We begin with the target, a lysozyme from Oxalobacteraceae; the sequence shown may be one domain of it.

Target: MSQNSFKTQADNSEMKMSASAKTRMRQRESAQYRYYDDGGRGLGNCTWGIGTLAHRGPCTAEELARPVSATQVEITFSAKLAEAERTVRKRVSKQVLTQDQFDALVSFTFNAGPRGAESALAYADKGDFKATARAISRTIYMTVQTRKGARRVVARGLIPRRAEESGPFRFPDQ

The binder is a 65-residue miniprotein, and this is where it started.

Starting binder: MTEEELREIIYEVMGPNFKFTDEAIAAFKDYLERQGTTLEDLDDAEDADIADLWHDAQDEYEDAQ

The two are predicted to dock like this:
Amino acid sequence: MSQNSFKTQADNSEMKMSASAKTRMRQRESAQYRYYDDGGRGLGNCTWGIGTLAHRGPCTAEELARPVSATQVEITFSAKLAEAERTVRKRVSKQVLTQDQFDALVSFTFNAGPRGAESALAYADKGDFKATARAISRTIYMTVQTRKGARRVVARGLIPRRAEESGPFRFPDQ
Amino acid sequence: MTEEELREIIYEVMGPNFKFTDEAIAAFKDYLERQGTTLEDLDDAEDADIADLWHDAQDEYEDAQ
Repeated sequence: MSQNSFKTQADNSEMKMSASAKTRMRQRESAQYRYYDDGGRGLGNCTWGIGTLAHRGPCTAEELARPVSATQVEITFSAKLAEAERTVRKRVSKQVLTQDQFDALVSFTFNAGPRGAESALAYADKGDFKATARAISRTIYMTVQTRKGARRVVARGLIPRRAEESGPFRFPDQ
Repeated sequence: MTEEELREIIYEVMGPNFKFTDEAIAAFKDYLERQGTTLEDLDDAEDADIADLWHDAQDEYEDAQ
């Protein structure tokens, strides 16, 4: 096996998330077929679909009454998924990934965003799967705005998701 | 402090369905005791800071295996 050749240019360039992983992710994203305030009624930012930001600050009454179709949600999901796939392929170019590992990084990047996934992707690119798993597992926080400024809190709903997403890096042969 | 007290704190921070082994909680207790962290310190801490301590303890334990 040629270690330097494979390490320099891994062939992840055509990988796509598996159909089964996409199905699980659609279910997990809890699509909303309406506009809503993501901090509760009258609070947070006006949002729709799979957490798509419409604008800062609460929705207007017209927005809250505005329908969102399943087609609109699916287009947005597919675009965000494709972007997450491109991010993973681009940032993990020196380390071959299994399908399960690729699916996990795409799911993580989709949720955490390219900036939030940066450390995990860098560790994966180095083949440091232990560090990859740790970086994923620790990404369980959300920022809430308070009268005293931004505050970091545990988003408990992320914990089982991060366990699933880190698994292929903790147990690569499982 | 006891493992049972620490289990209750971790459930409060991570949620009642959070899963971990007996070895994981024992490692957390050992980590905290070596750091000099008391139950009073944990009572005063934010949940996010307790979660960080938990992850640090687990990483240390994993590295020792």

Every structure and every binding effect described here was computed by a model; none was measured at the bench.

## Round 1: A57G with D59E

The first round changed two residues on the binder's helix 4, A57G and D59E. Tested against the starting design, which was the first parent, the pair ranked better, so both edits were carried forward and the double variant became the new parent.

Position 57 had no steady contact with the target before or after. At position 59, the aspartate had packed against target R134 and formed salt bridges with target R134 and R138. The glutamate kept the packing and the salt bridge to R138, while its contact with R134 became a hydrogen bond from the binder's own backbone. Nearby, binder D52 gained a salt bridge to R138. Keeping an acid here probably mattered, since both target residues are positively charged, but the two edits came together and the credit can't be divided.

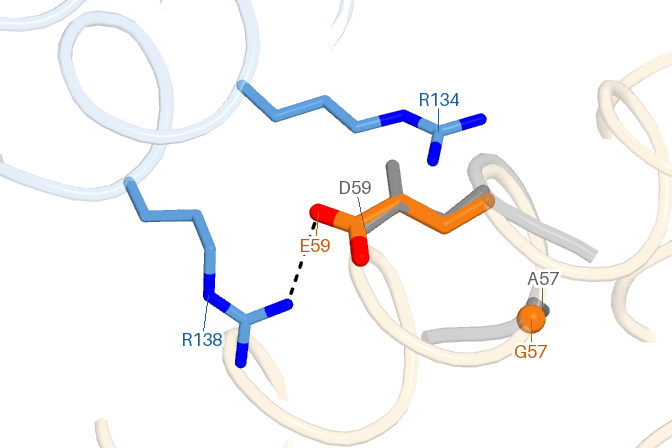
Close-up of D59E and A57G, with the old side chains in gray, the new ones in orange and target residues R134 and R138 in blue. These views use one predicted model apiece and draw its polar contacts as dashes; a bond that most other predictions lack is treated as absent in the text.

## Round 2: D63E

Next came a single edit near the end of helix 4, D63E. It ranked far worse than the parent and was dropped.

In the parent, D63 formed salt bridges with target K130 and R134. With glutamate there, the model no longer placed the binder reliably, so there were no new contacts to compare. The charge was the same, and what differed was one extra carbon in the side chain. That length may have been the problem, but the contacts don't show it.

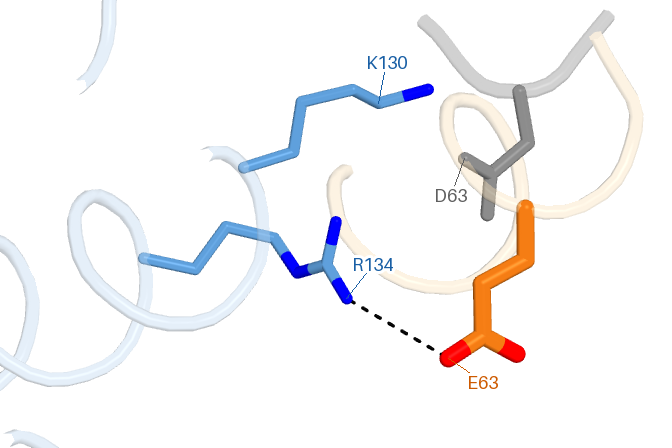
Close-up of D63E beside target residues K130 and R134.

## Round 3: V13A

This round moved to helix 1, with the edit V13A. Its predicted effect was strongly negative, and the parent stayed as it was.

V13 touched the target through its backbone, with a hydrogen bond to target R156. Alanine has a backbone too, so the loss of that contact isn't explained by the edit itself. Yet the variant had no dependable predicted pose. What alanine does remove is greasy bulk, and that may have counted for something here, though the listed contact gives no direct support for it.

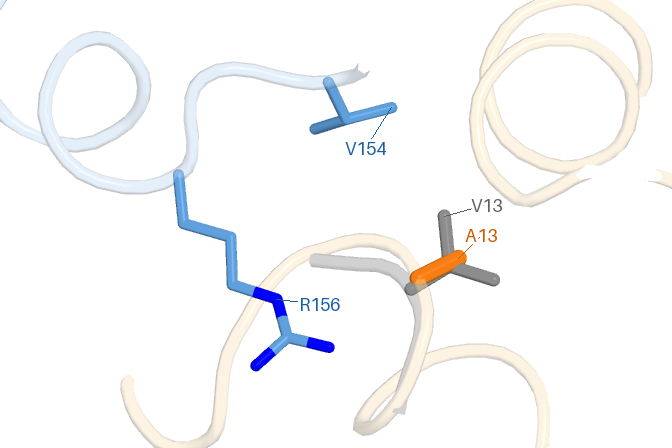
Close-up of V13A, laid onto the earlier design's pose, with target residues V154 and R156.

## Round 4: A51F with E62Y

Two helix 4 edits arrived together: A51F and E62Y. The pair scored far below the parent, and neither was kept.

A51 is a small residue that packed against target Y141. E62 sat further along the helix, in a salt bridge with target R134. The variant's placement was too uncertain to read any contacts from it. Tyrosine carries no negative charge, so the salt bridge to R134 could not have survived, and phenylalanine is much larger than alanine. Either change could have done the harm, and this round doesn't separate them.

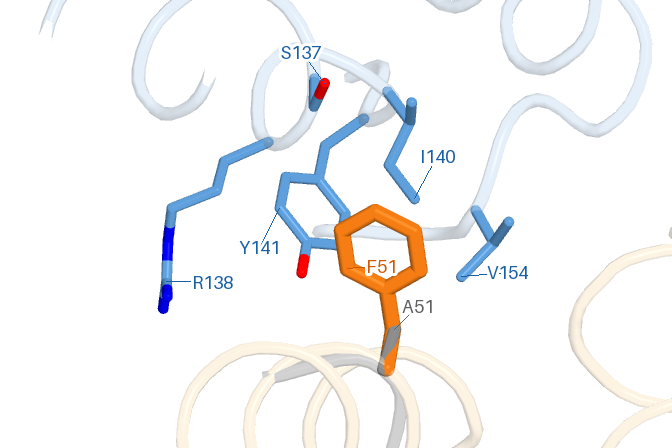
Close-up of A51F, laid onto the earlier design's pose, with target residues S137, R138, I140, Y141 and V154.

## Round 5: D52I

Then a single edit in the middle of helix 4, D52I. It was predicted to be very harmful, and the parent held.

D52 was one of the busiest residues in the binder. It formed salt bridges with target R138 and R152 and a hydrogen bond with target Y141. Isoleucine has neither a charge nor a polar group in its side chain, so it could replace none of these. That is the likely reason the model lost its grip on how the two proteins fit together.

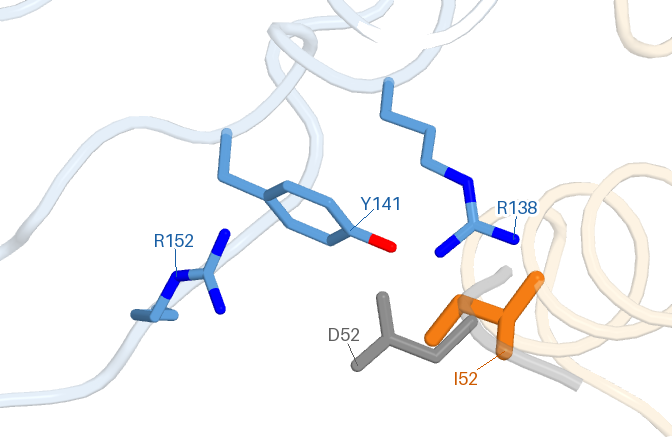
Close-up of D52I beside target residues R138, Y141 and R152.

## Round 6: E46N

The edit this time was E46N, in the loop just before helix 4. It ranked far worse than the parent and went no further.

E46 made one contact, a salt bridge with target R151. Asparagine is polar but uncharged, so it can't form that salt bridge, and the variant came back without a trustworthy pose. The loss of the negative charge is the plainest explanation, though it is striking that one contact at the edge of the helix should matter so much.

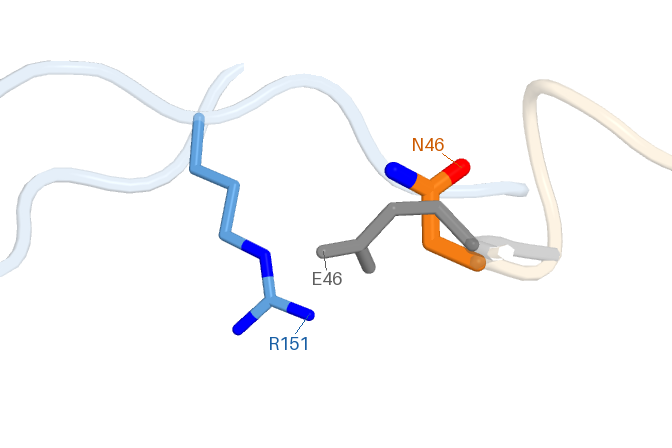
Close-up of E46N, laid onto the earlier design's pose, with target residue R151.

## Round 7: D52E

Position 52 came up again, now with D52E, which kept the acid. The predicted effect was once more strongly negative, and the parent didn't change.

Here there was a pose to look at, and it had shifted. E52 had only a marginal contact with target R138, and the contacts with R152 and Y141 were gone. On helix 1, E12 and V13 lost their backbone hydrogen bonds to target R156, and M14 no longer packed against target I140. In exchange, M14 and F18 packed against target A163, and F18 also reached R170. Charge alone was evidently not enough at 52; the longer side chain probably didn't suit the space that aspartate had used.

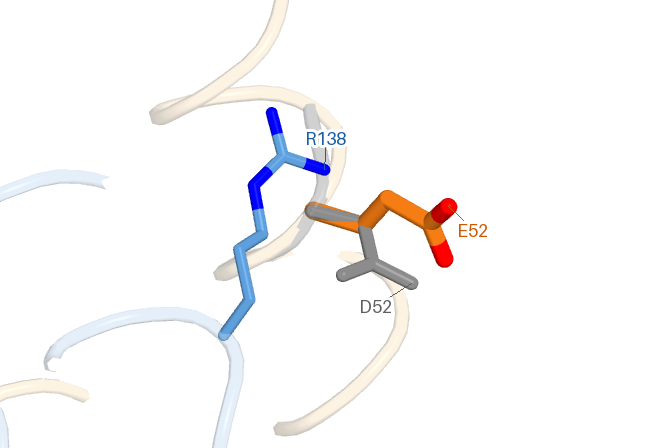
Close-up of D52E beside target residue R138, with the old binder laid onto the new pose.

## Round 8: G15N

Back near helix 1, the edit was G15N, in the loop that follows it. It scored far below the parent and was not carried forward.

G15 only brushed target R156, so there was little contact to lose. Even so, the asparagine variant gave no pose worth trusting. Glycine has no side chain, and any replacement adds bulk where the loop runs close to the target. Lack of room is a reasonable guess, but the contacts can't confirm it.

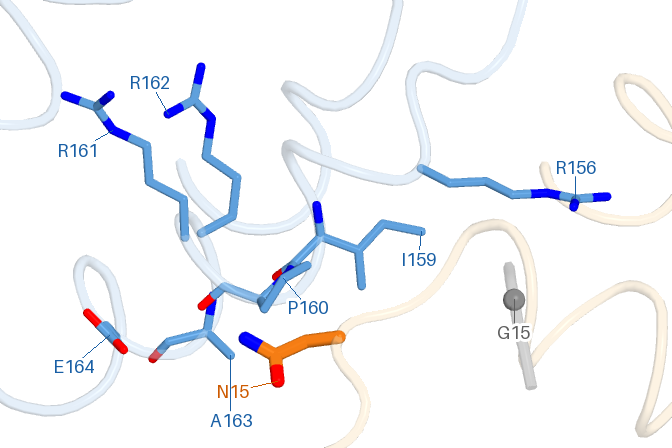
Close-up of G15N, laid onto the earlier design's pose, with target residues R156, I159, P160, R161, R162, A163 and E164.

## Round 9: G15R with A48S

Position 15 returned as G15R, paired with A48S at the start of helix 4. Together they ranked far worse, and the parent stayed.

A48 packed against target Y141 and R152 and made a backbone hydrogen bond to Y141. G15, as before, was just within reach of target R156. No reliable interface was predicted for the variant. Arginine at 15 puts a large positive side chain near a target arginine, which would be expected to repel it. Serine is a smaller change, slightly larger and more polar than alanine, but this round can't clear it of blame.

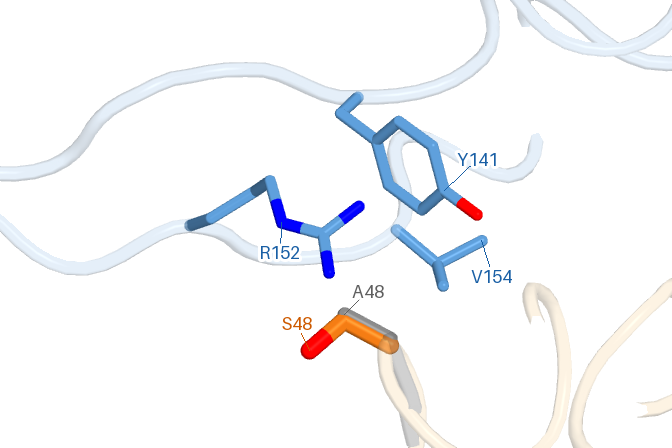
Close-up of A48S, laid onto the earlier design's pose, with target residues Y141, R152 and V154.

## Round 10: E59R with D63K

Two acids on helix 4 became bases in this round: E59R and D63K. The predicted effect was strongly negative, and both were discarded.

E59 had packed against target R134, made a backbone hydrogen bond to it and held a salt bridge to target R138. D63 had salt bridges with target K130 and R134. Reversing both charges set positive side chains against positive ones, and repulsion is the natural explanation for a variant the model could not dock with any certainty. Which of the two did more damage is unknown.

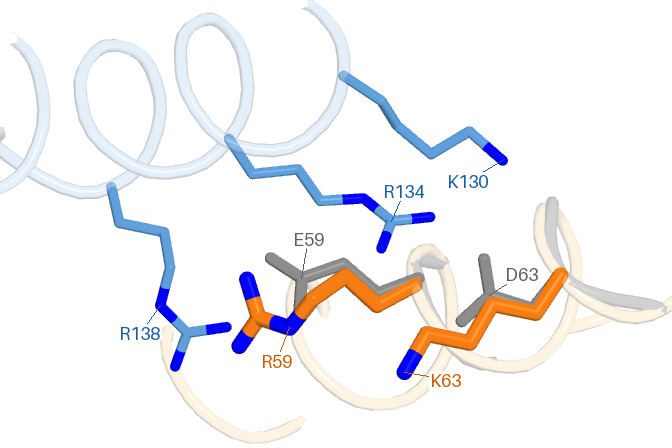
Close-up of E59R and D63K, laid onto the earlier design's pose, with target residues K130, R134 and R138.

## Round 11: H55D

A single edit followed on helix 4, H55D. It was predicted to be very harmful, so the parent was unchanged.

H55 packed against target R138 and I140. Aspartate is smaller and charged, and it lacks the flat ring of histidine. It might have been expected to attract R138, but the model found no settled arrangement for it. The loss of packing surface, particularly against the greasy I140, is the likelier cause.

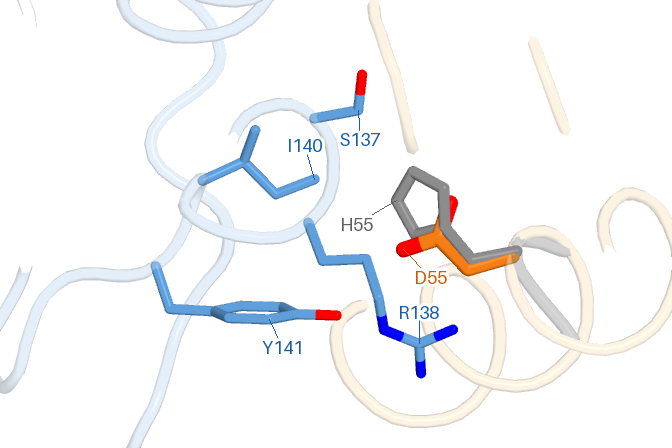
Close-up of H55D, laid onto the earlier design's pose, with target residues S137, R138, I140 and Y141.

## Round 12: E46P with E62K

This round changed two acids at once, E46P and E62K. The pair ranked far worse than the parent and was set aside.

E46 held its salt bridge to target R151, and E62 held one to target R134. Proline has no charge, and lysine has the wrong one, so both salt bridges were ruled out. The variant's predicted placement was again unreliable. Losing two attractions, and gaining a likely repulsion at R134, fits that result without showing which edit weighed more.

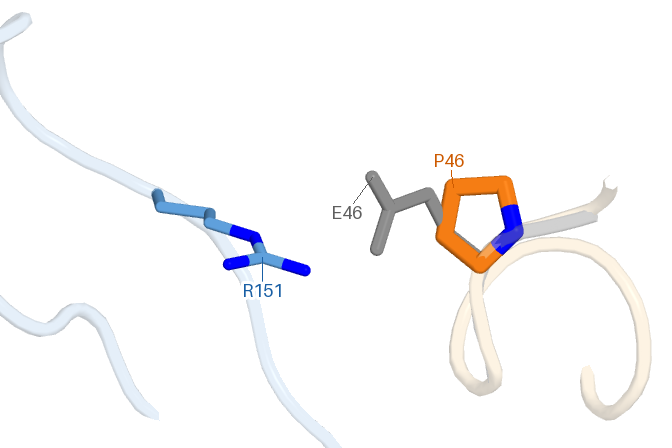
Close-up of E46P, laid onto the earlier design's pose, with target residue R151.

## Round 13: A45M

The next edit was A45M, in the loop before helix 4. It ranked better than the parent, was carried forward and gave us a new parent.

Neither the alanine nor the methionine had a steady contact with the target, so the interface doesn't explain the gain. Methionine is larger and greasier, and it may have helped the binder hold its own shape, but that is only a guess.

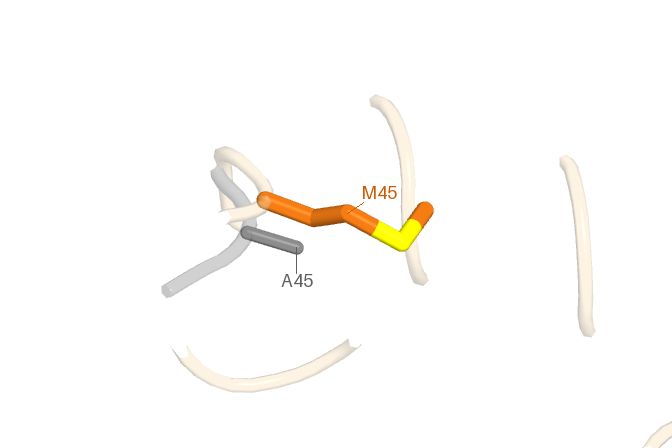
Close-up of A45M, where no target residue is near enough to be drawn.

## Round 14: D47Y with D56N

Two aspartates on helix 4 were replaced together, D47Y and D56N. The pair scored far below the new parent, which stayed in place.

D47 only grazed target V154. D56 did more, with a salt bridge to target R138. Asparagine is nearly the same size as aspartate but has no charge, so that salt bridge was lost, and no firm pose was predicted. The missing charge at 56 is a plausible cause, but the bulky tyrosine at 47 can't be excluded.

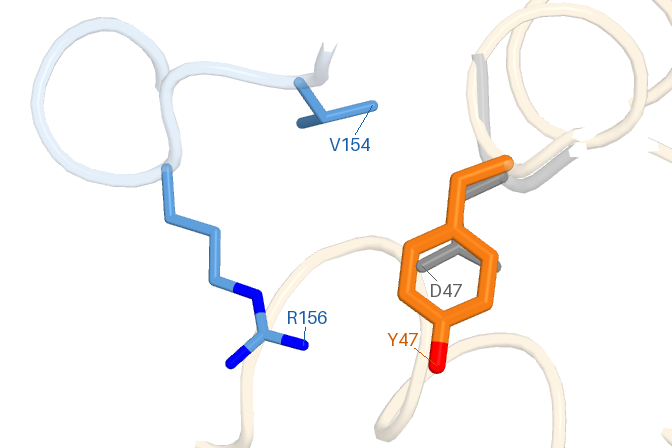
Close-up of D47Y, laid onto the earlier design's pose, with target residues V154 and R156.

## Round 15: H55F with E60A

Position 55 came round again with H55F, this time alongside E60A, also on helix 4. The pair ranked better, and with both edits kept it became the parent.

In the previous parent, H55 packed against target R138. F55 packed against S137, R138 and I140. E60 had no steady contact with the target, and neither did A60. There was a price: A48 lost its backbone hydrogen bond to target Y141, and E59 lost its own to R134. The wider packing of a greasy aromatic ring probably outweighed those losses, though E60A may have contributed.

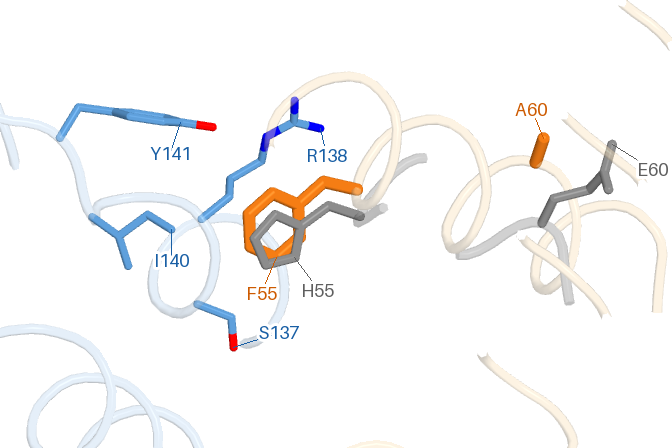
Close-up of H55F and E60A, with target residues S137, R138, I140 and Y141.

## Round 16: F18Y with E62L

One loop edit, F18Y, was joined with one on helix 4, E62L. The pair ranked worse than the parent, though not by the wide margins of many earlier rounds, and was not kept.

Y18 still packed against target I159, just as F18 had. At position 62, leucine packed against target R134 but gave up the salt bridge, and E59 stopped packing against R134. Trading a charge pair for a greasy contact with an arginine looks like a poor exchange, though F18Y may have had a share in the result.

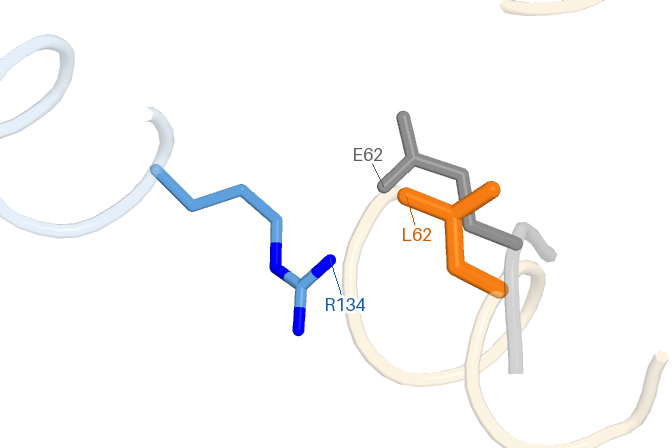
Close-up of E62L beside target residue R134.

## Round 17: E12P with A48G

The last round combined E12P on helix 1 with A48G on helix 4. It ranked far worse, and the parent stood.

P12 kept the backbone hydrogen bond to target R156, but its neighbour V13 lost its own. G48 no longer packed against target Y141 and R152, though it gained a backbone-to-backbone hydrogen bond with R152. D52 also gained a backbone hydrogen bond to target R138. Glycine has no side chain to pack with, which may account for part of the drop; proline's tendency to disturb helices may account for the rest.

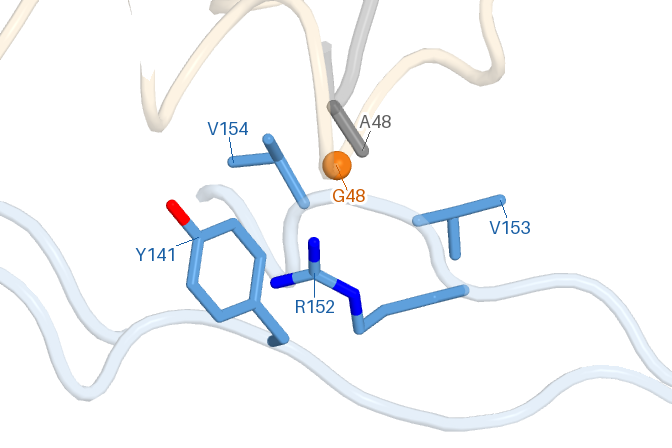
Close-up of A48G, with target residues Y141, R152, V153 and V154.

## Where the design ended

The best design overall was the parent from round 15. It carries A45M, H55F, A57G, D59E and E60A, and it ranked far better than the starting binder.

Final binder: MTEEELREIIYEVMGPNFKFTDEAIAAFKDYLERQGTTLEDLDDMEDADIADLWFDGQEAYEDAQ

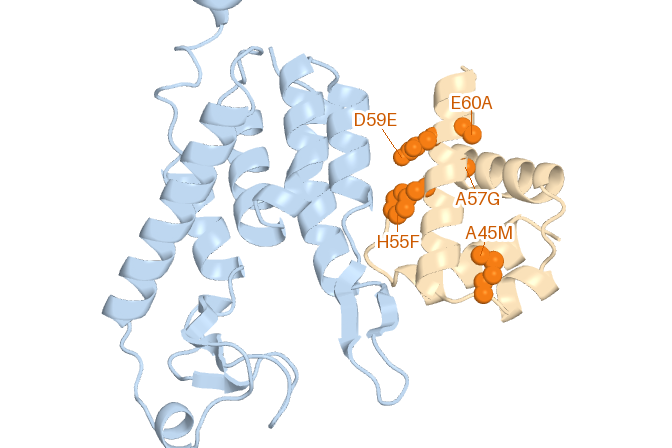
The whole final complex, with the target in pale blue, the binder in pale orange and the side chains that differ from the start shown as orange spheres.

## What this target wants from a binder

This face of the target is rich in positive charge, and the predictions favor a binder helix lined with acids to meet it. Position 52 had the clearest demand: aspartate, and neither isoleucine nor the longer glutamate. Position 63 also favored aspartate over glutamate. At 46, glutamate was preferred to asparagine. Positions 56, 59 and 62 appear to want acids as well, but their replacements were always tested in company, so that advice is less certain. D49, which pairs with target R152, was never varied.

Between the charges, the predictions favor greasy contacts. Position 55 did well with phenylalanine, although E60A came with it, and badly with aspartate. Alanine at 48 and 51 packs against target Y141, and the replacements tried there all belonged to losing pairs. On the helix 1 side, V13 was preferred to alanine, M14 and F18 pack against target I159, and glycine at 15 was preferred to asparagine.

What to avoid, then, is positive charge facing the target's arginines, the loss of an acid that holds a salt bridge, and the assumption that two acids are interchangeable. A45M adds a caution of its own: an edit can be predicted to help without touching the target at all.